Binder design against a DUF4440 domain-containing protein

The target is a DUF4440 domain-containing protein from Hyphomicrobiales.

Target sequence: MSLNKPDIDMFFALETSLHRPEIRASREVVSDLIADEFIEFGKFGRVYNKQITVEALAGETAQASASLPYVSDFSVRPLSDRVVLVTYKSIRTSADCQNNDETLRSSIWKLMAGRWQMIFHQGTPVPNQ

Starting minibinder, the first running best: MLSLKEKTKIALEEGFEEAIYIMAGGGISGADARFYYQAFNKFIEEKLSDEFLKLSEKKQKEIIEKFFKKYGIDEKFLKLFIKLYFKILRRLK

Computed backbone of the complex, before any changes:
Amino acid sequence: MSLNKPDIDMFFALETSLHRPEIRASREVVSDLIADEFIEFGKFGRVYNKQITVEALAGETAQASASLPYVSDFSVRPLSDRVVLVTYKSIRTSADCQNNDETLRSSIWKLMAGRWQMIFHQGTPVPNQ
Amino acid sequence: MLSLKEKTKIALEEGFEEAIYIMAGGGISGADARFYYQAFNKFIEEKLSDEFLKLSEKKQKEIIEKFFKKYGIDEKFLKLFIKLYFKILRRLK
């Protein structure tokens, strides 16, 4: 029932490609990775779709390249032959180490027309102590 | 020579870009961060003025809290905004 190592590595690469500034800046690449029915529940209780996502990512500043998240607890769970659930924790820390953010994240990827696209993402903030 | 409002606007824009991205950015959509940038820009447009900056810190804080709560901003961001806002303002004086 578990995926093999190359399959897990593929989903890690797909998921984390959307963290990279050069990918996020490309409307075409993001549009290929995100399904038309894509929904995101943001970590502050807002709902986003593909159009909002493509536009928001294209408008990001170069600052985004300076703070790639640290990813841990990465897990891929097949839900069907063509649908996987990805879960992980992401951590971002400011350059001065005075601000930090920890978020639990989930994504659903679906195989459609010969390619994997993300149909769902949710961020859940981990409360600071 | 720039006014206190203009100096404060520039310093806030520089100081908040990373903080918003750390707190709200880096998700798949990036739209959480965009929401906070939009709220921040709206505050600058509607509230930041030389007259506002002459108010006491207590009054400024009350107005900031009311504005961002009306805009739907969470308590975590509001606390960070208030902390950084007054840190920057005190430095500029």

All structures and outcomes described here are computed predictions, and none comes from an experiment.

Assuming the binder acquires Ser29Asp and Ala31Gly, the complex is predicted to be far less stable. The binder's loop residue Ser29 hydrogen bonds to target Glu40 and rests against Tyr48 and Thr53, while Ala31, in helix 2, also meets Tyr48. The mutant cannot be placed reliably. An aspartate facing Glu40 could be repelled, but the two replacements are not separated here.

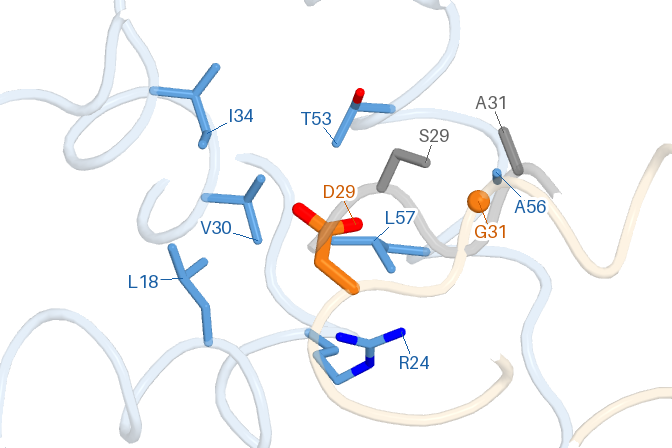
Ser29Asp and Ala31Gly laid onto the earlier pose near target Thr53, Ala56 and Leu57, with old side chains gray, new ones orange and target residues blue. In every panel, a dashed line is a polar contact in that particular model; the text goes by what most predictions agree on, which may be fewer bonds.

Should Ala24Phe and Ile28Val be adopted, the target is expected to be held more weakly. Binder Ala24, in helix 1, only grazes target Lys43 and Phe44, whereas Ile28, in the following loop, nestles against target Leu18, Met118 and His121. One side chain grows and the other shrinks, and the uncertain pose does not reveal which matters.

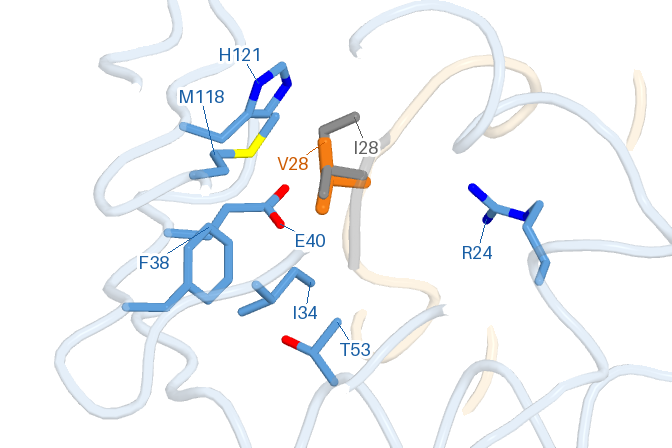
Ile28Val with target Phe38, Glu40, Met118 and His121.

When Ser29Pro and Lys76Gly are introduced into the running best, predicted binding declines sharply, and no dependable pose emerges. Proline has neither the hydroxyl nor the backbone NH that serine can offer target Glu40. Glycine cannot make the salt bridge from binder Lys76 to target Asp101, and may loosen helix 5. Either replacement could contribute.

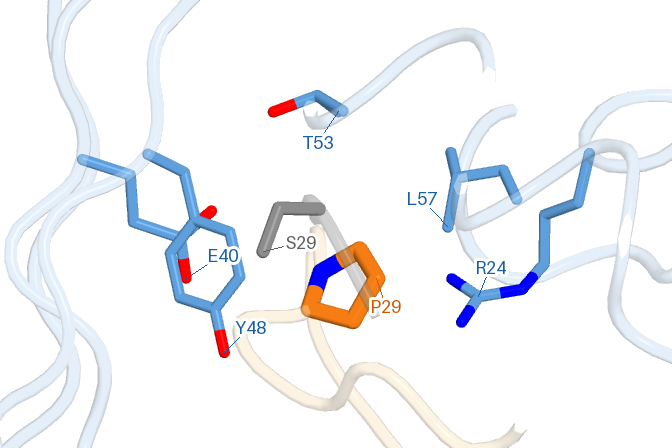
Ser29Pro with target Glu40, Tyr48 and Thr53.

For Ile28Val alone, the prediction is a setback. The shorter binder side chain keeps target Met118 and His121 and trades Leu18 for Phe38, while its backbone gains a hydrogen bond to Glu40. These contacts look reasonable and do not readily explain why valine falls short in this background.

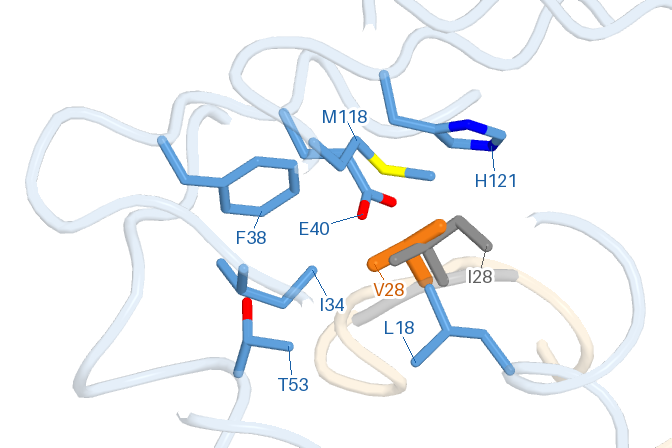
Ile28Val with target Leu18, Phe38, Glu40, Met118 and His121.

Ala24Phe by itself is expected to lower affinity for the target. The binder's alanine lies at the edge of the target's Lys43 and Phe44 loop, and with phenylalanine the binder's position becomes uncertain. Sparse contact need not mean spare room, and the ring may be too bulky here.

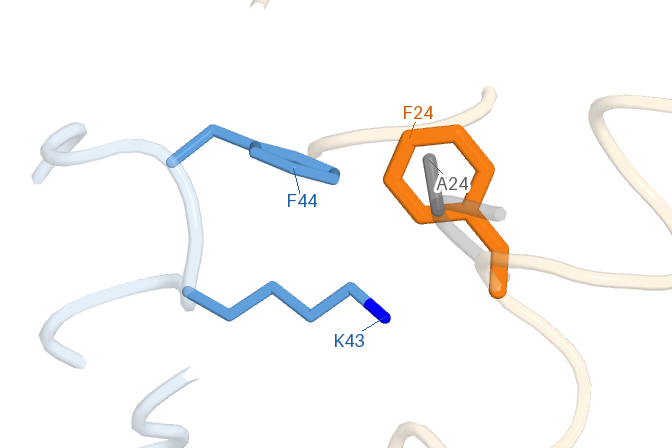
Ala24Phe with target Lys43 and Phe44.

Assuming the binder acquires Ala24Asp and Lys76Trp, the modelled complex is much less stable. Aspartate brings a charge near target Lys43 but also near the nonpolar Phe44, and tryptophan cannot reproduce the lysine's salt bridge to target Asp101. With no trustworthy pose, the loss cannot be assigned to either.

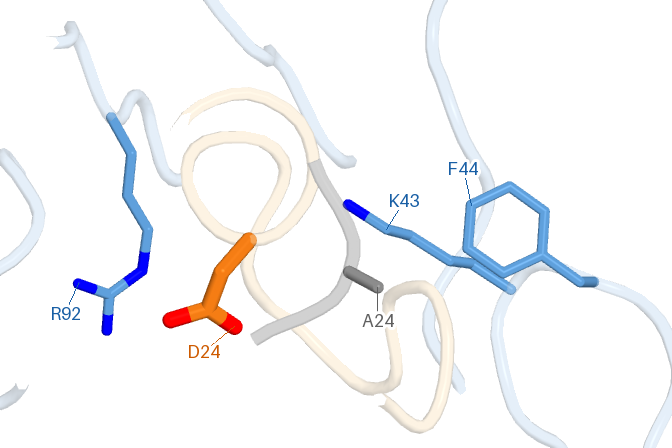
Ala24Asp laid onto the earlier pose beside target Lys43, Phe44 and Arg92.

Should Glu18Tyr and Gly26Glu be adopted, the target is predicted to be held far more weakly. Binder Glu18, in helix 1, lies against target Ser94 and hydrogen bonds to the Ala95 backbone. Gly26, in the binder's loop, skims target His19, Arg24, Arg92 and Arg105. Those arginines might seem to invite a glutamate, yet the mutant has no clear placement. The loop may need glycine's compactness, or tyrosine may disturb the Ala95 bond.

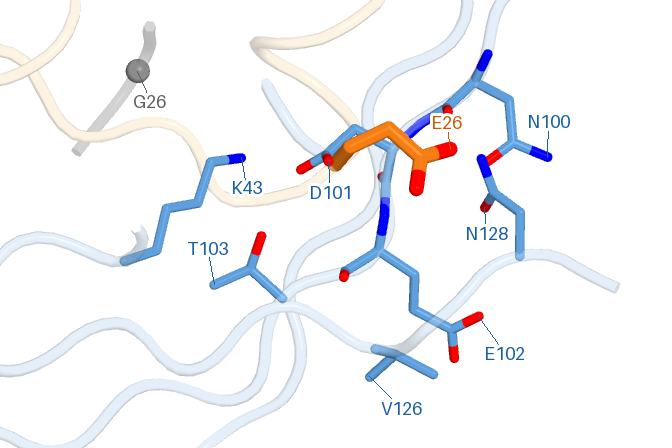
Gly26Glu laid onto the earlier pose, with target Lys43, Asn100, Asp101 and Glu102.

When Gly30His is introduced into the running best, computed binding declines steeply. This binder loop glycine sits lightly against target Arg24, Ala56, Leu57 and Glu60. The mutant's pose is unresolved, but the result suggests that the loop needs either the small size or the backbone freedom of glycine.

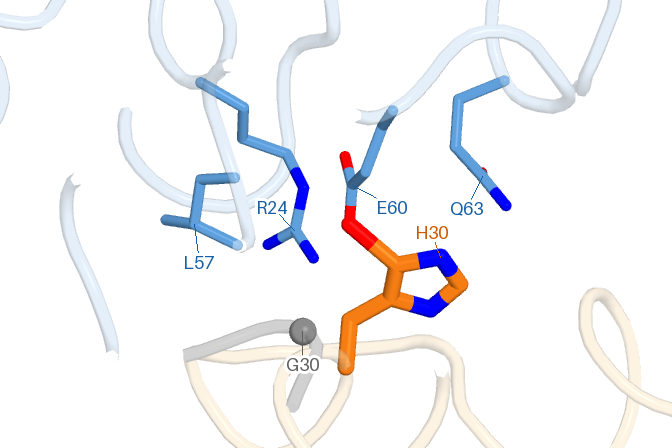
Gly30His with target Arg24, Leu57, Glu60 and Gln63.

Tyr21His with Leu80Met is predicted to be a roughly neutral change, and the running best stays. Binder Tyr21, in helix 1, leans on target Ala64 and Arg92 and hydrogen bonds to the latter. Histidine gives up the packing but keeps a hydrogen bond to Arg92, which may be enough. In helix 5, Leu80 only brushes target Asn99, and methionine makes no lasting contact.

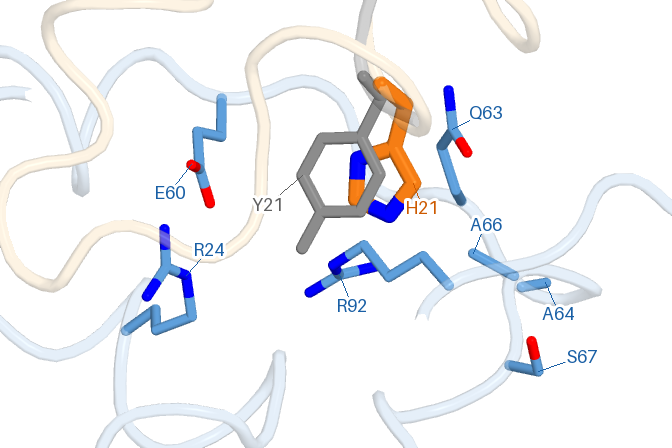
Tyr21His with target Ala64, Ser67 and Arg92.

Glu17Asp and Ile28Ser in the binder are expected to lower affinity greatly. Glu17, in helix 1, hydrogen bonds to target Thr61 and touches Gln63, and aspartate has less reach. Serine at 28 offers a small polar group to the largely nonpolar patch of target Leu18, Met118 and His121. Both are plausible costs, though no reliable pose is available to distinguish them.

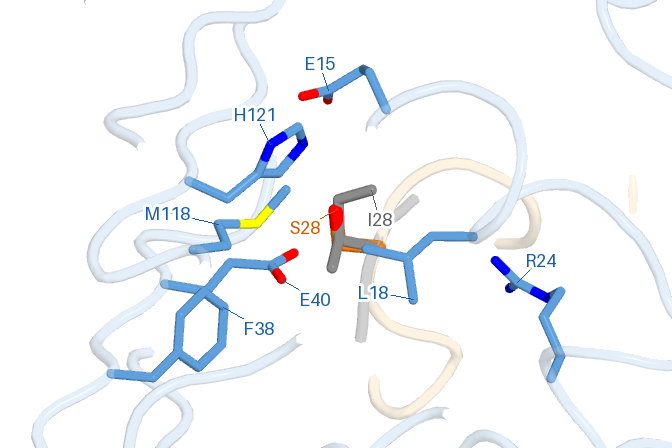
Ile28Ser with target Leu18, Phe38, Met118 and His121.

Assuming the binder acquires Ile28Val and Ala31Gly, the complex is predicted to be more stable, and this mutant becomes the running best. Val28 again exchanges target Leu18 for Phe38, keeps Met118 and His121, and bonds to Glu40 through its backbone. Gly31 only lightly touches target Tyr48 and Ala56, while binder Ser29 now also presses against Glu40. Since valine alone is a setback, the gain depends on glycine, either by itself or in partnership. Removing the alanine methyl from beside Tyr48 perhaps lets the loop seat better. Binder Asp74 loses its contact with target Phe44, and Lys76 its salt bridge to Asp101, so neither appears essential.

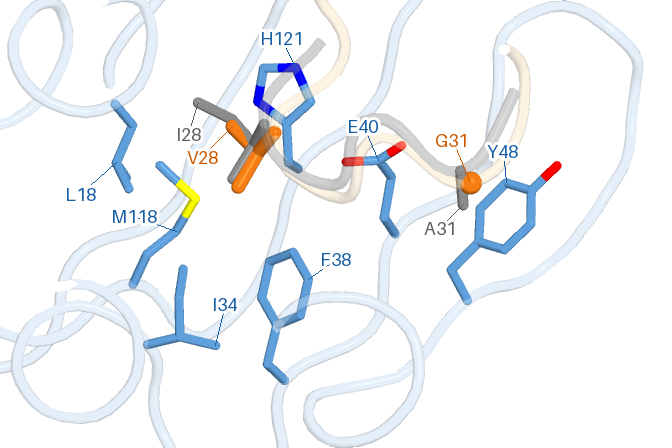
Ile28Val and Ala31Gly with target Phe38, Glu40, Tyr48, Met118 and His121.

Should Asp32Glu be adopted, the target is expected to be held more tightly, and the replacement joins Val28 and Gly31 in the running best. In binder helix 2, Asp32 hydrogen bonds to target Tyr48 and the Lys43 backbone and lies against Phe44 and Tyr48. Glutamate keeps all this, extends the hydrogen bonding to the backbones of Phe44, Gly45 and Arg46, and forms a salt bridge with Arg46. The extra methylene probably carries the carboxylate far enough into this target turn for the backbone NH groups to cradle it. Elsewhere, binder Tyr21 gains hydrogen bonds to target Ser67 and Arg92, and Gly25 to Arg105, while Gly72 loses its bond to Arg46.

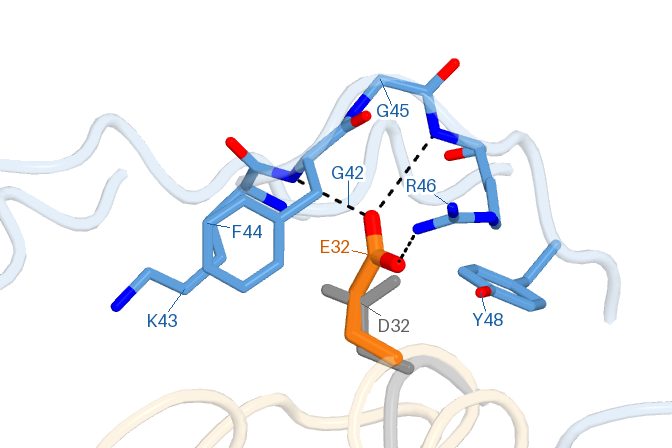
Asp32Glu with the target stretch from Gly42 to Arg46, and Tyr48.

When Ala24Phe is introduced into this running best, predicted binding declines sharply. The binder's alanine now rests on target Phe44, and phenylalanine finds no additional partner. New hydrogen bonds form from binder Tyr21 to target Ser67 and from Gly26 to His19 and Arg105, but Ile22 loses its backbone bond to Arg92, and Val28 and Ser29 each give up a bond to Glu40. The ring seems to shift the neighboring loop, in keeping with the earlier losses for phenylalanine here.

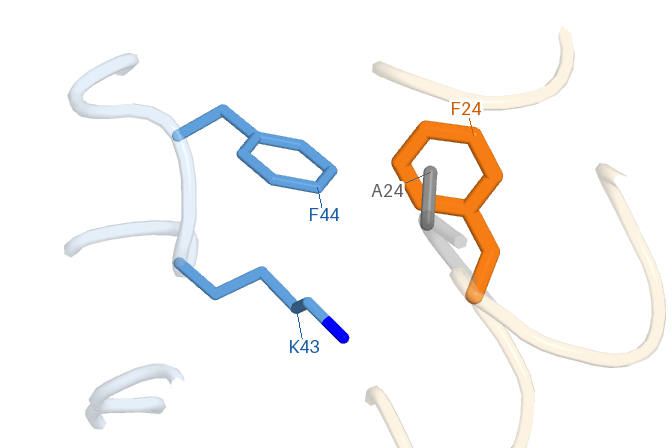
Ala24Phe beside target Lys43 and Phe44.

For Tyr21Arg, the prediction is a large setback. The binder's tyrosine lies along target Arg92, bonds to it through its own backbone, and hydrogen bonds to the Ser67 backbone. Arginine still reaches Ser67, but those Arg92 contacts give way to a close approach of like charges, and binder Ile22 also loses its backbone bond to Arg92. A positive side chain appears to be a poor neighbor for this target arginine.

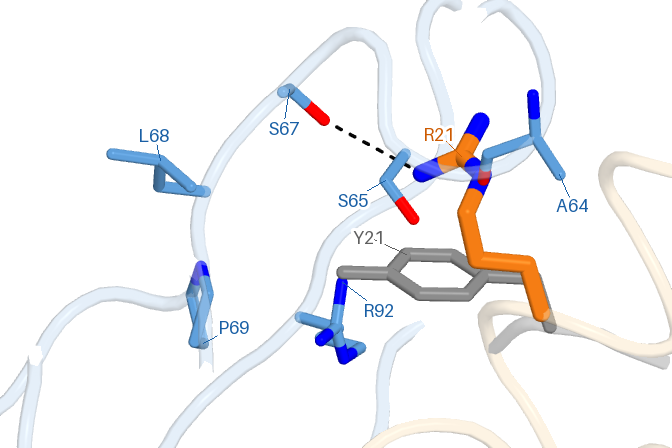
Tyr21Arg with target Ala64, Ser67 and Arg92.

Tyr21Arg together with Ile88Lys is expected to lower affinity for the target. Binder Arg21 now rests on target Ala64, without the tyrosine's Ser67 and Arg92 contacts. Ile22 again loses its bond to Arg92, and Glu18 lets go of Ser94 and Ala95. New contacts from binder Met23, Asp74 and Leu80 to target Asp101, Phe44 and Asn99, respectively, do not compensate. Position 88, in helix 5, has no lasting target contact with either side chain, so the contacts do not show whether lysine softens the loss. Both arginine mutants give up the hydrogen bonding to Arg92 that the histidine mutant retains.

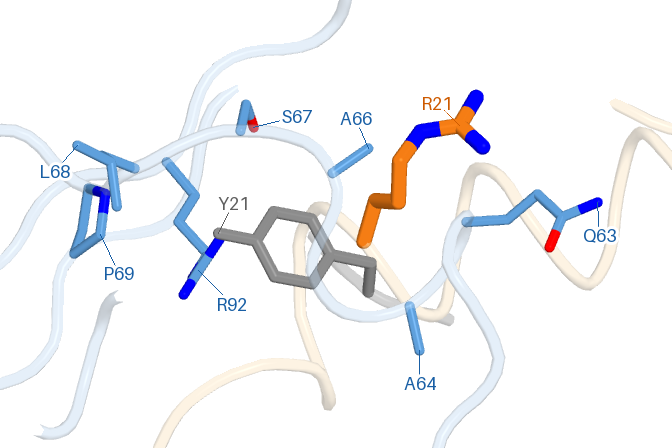
Tyr21Arg with target Gln63, Ala64, Ser67 and Arg92.

Assuming the binder acquires Ser29Asp and Leu48Phe, the modelled complex is far less stable, and its pose is uncertain. Binder Ser29 hydrogen bonds to target Glu40 and fits against it, Tyr48 and Thr53. Binder Leu48 lies in a loop with no persistent target contact. Aspartate beside Glu40 is the likelier cause, as both mutants carrying it fare badly, but it is never tested alone.

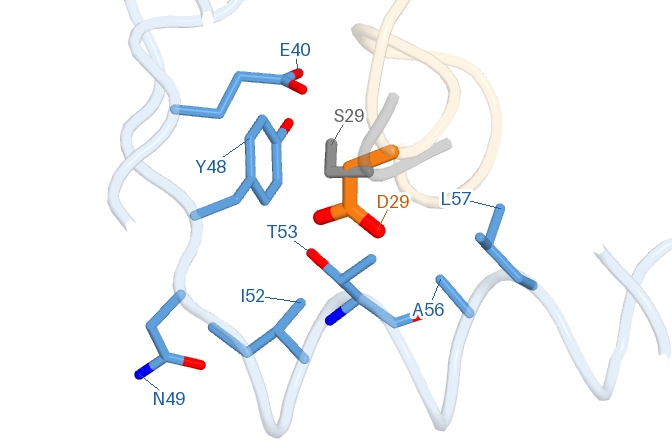
Ser29Asp laid onto the earlier pose near target Glu40, Tyr48 and Thr53.

The best design overall carries Ile28Val, Ala31Gly and Asp32Glu. It is predicted to bind far better than the start, with a confidently modelled interface.

Final sequence: MLSLKEKTKIALEEGFEEAIYIMAGGGVSGGEARFYYQAFNKFIEEKLSDEFLKLSEKKQKEIIEKFFKKYGIDEKFLKLFIKLYFKILRRLK

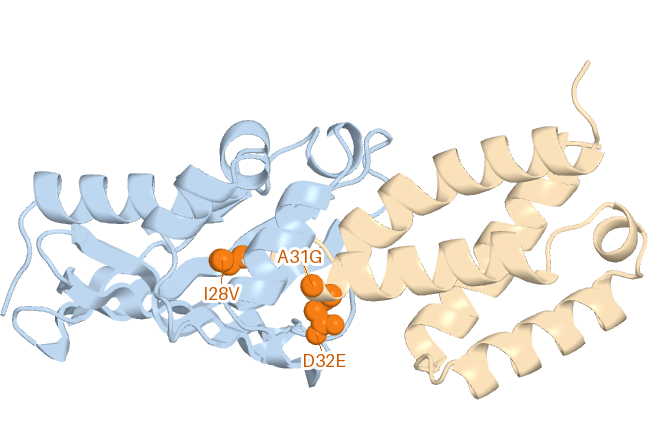
The final complex, with the target pale blue, the binder pale orange and the side chains that differ from the start as orange spheres.

The predictions favor an interface centered on the binder's loop after helix 1 and the start of helix 2. Position 32 does better with glutamate, long enough to engage the target backbone from Lys43 to Arg46 and pair with Arg46. Position 28 suits a branched nonpolar side chain against target Phe38, Met118 and His121, with valine favored only alongside Gly31. Position 29 is best left as serine, a small hydrogen bond donor for target Glu40. In helix 1, the predictions favor an uncharged ring at 21 beside target Arg92, with histidine roughly matching tyrosine in the starting background, and the small Ala24 against target Phe44.

The clearest things to avoid are phenylalanine at binder position 24, histidine in place of Gly30 and arginine at 21. Aspartate at 24, glutamate at 26, serine at 28 and aspartate or proline at 29 also look unfavorable, though each is seen only with a second replacement. Where the binder barely meets this target, the predictions give little reason to add bulk.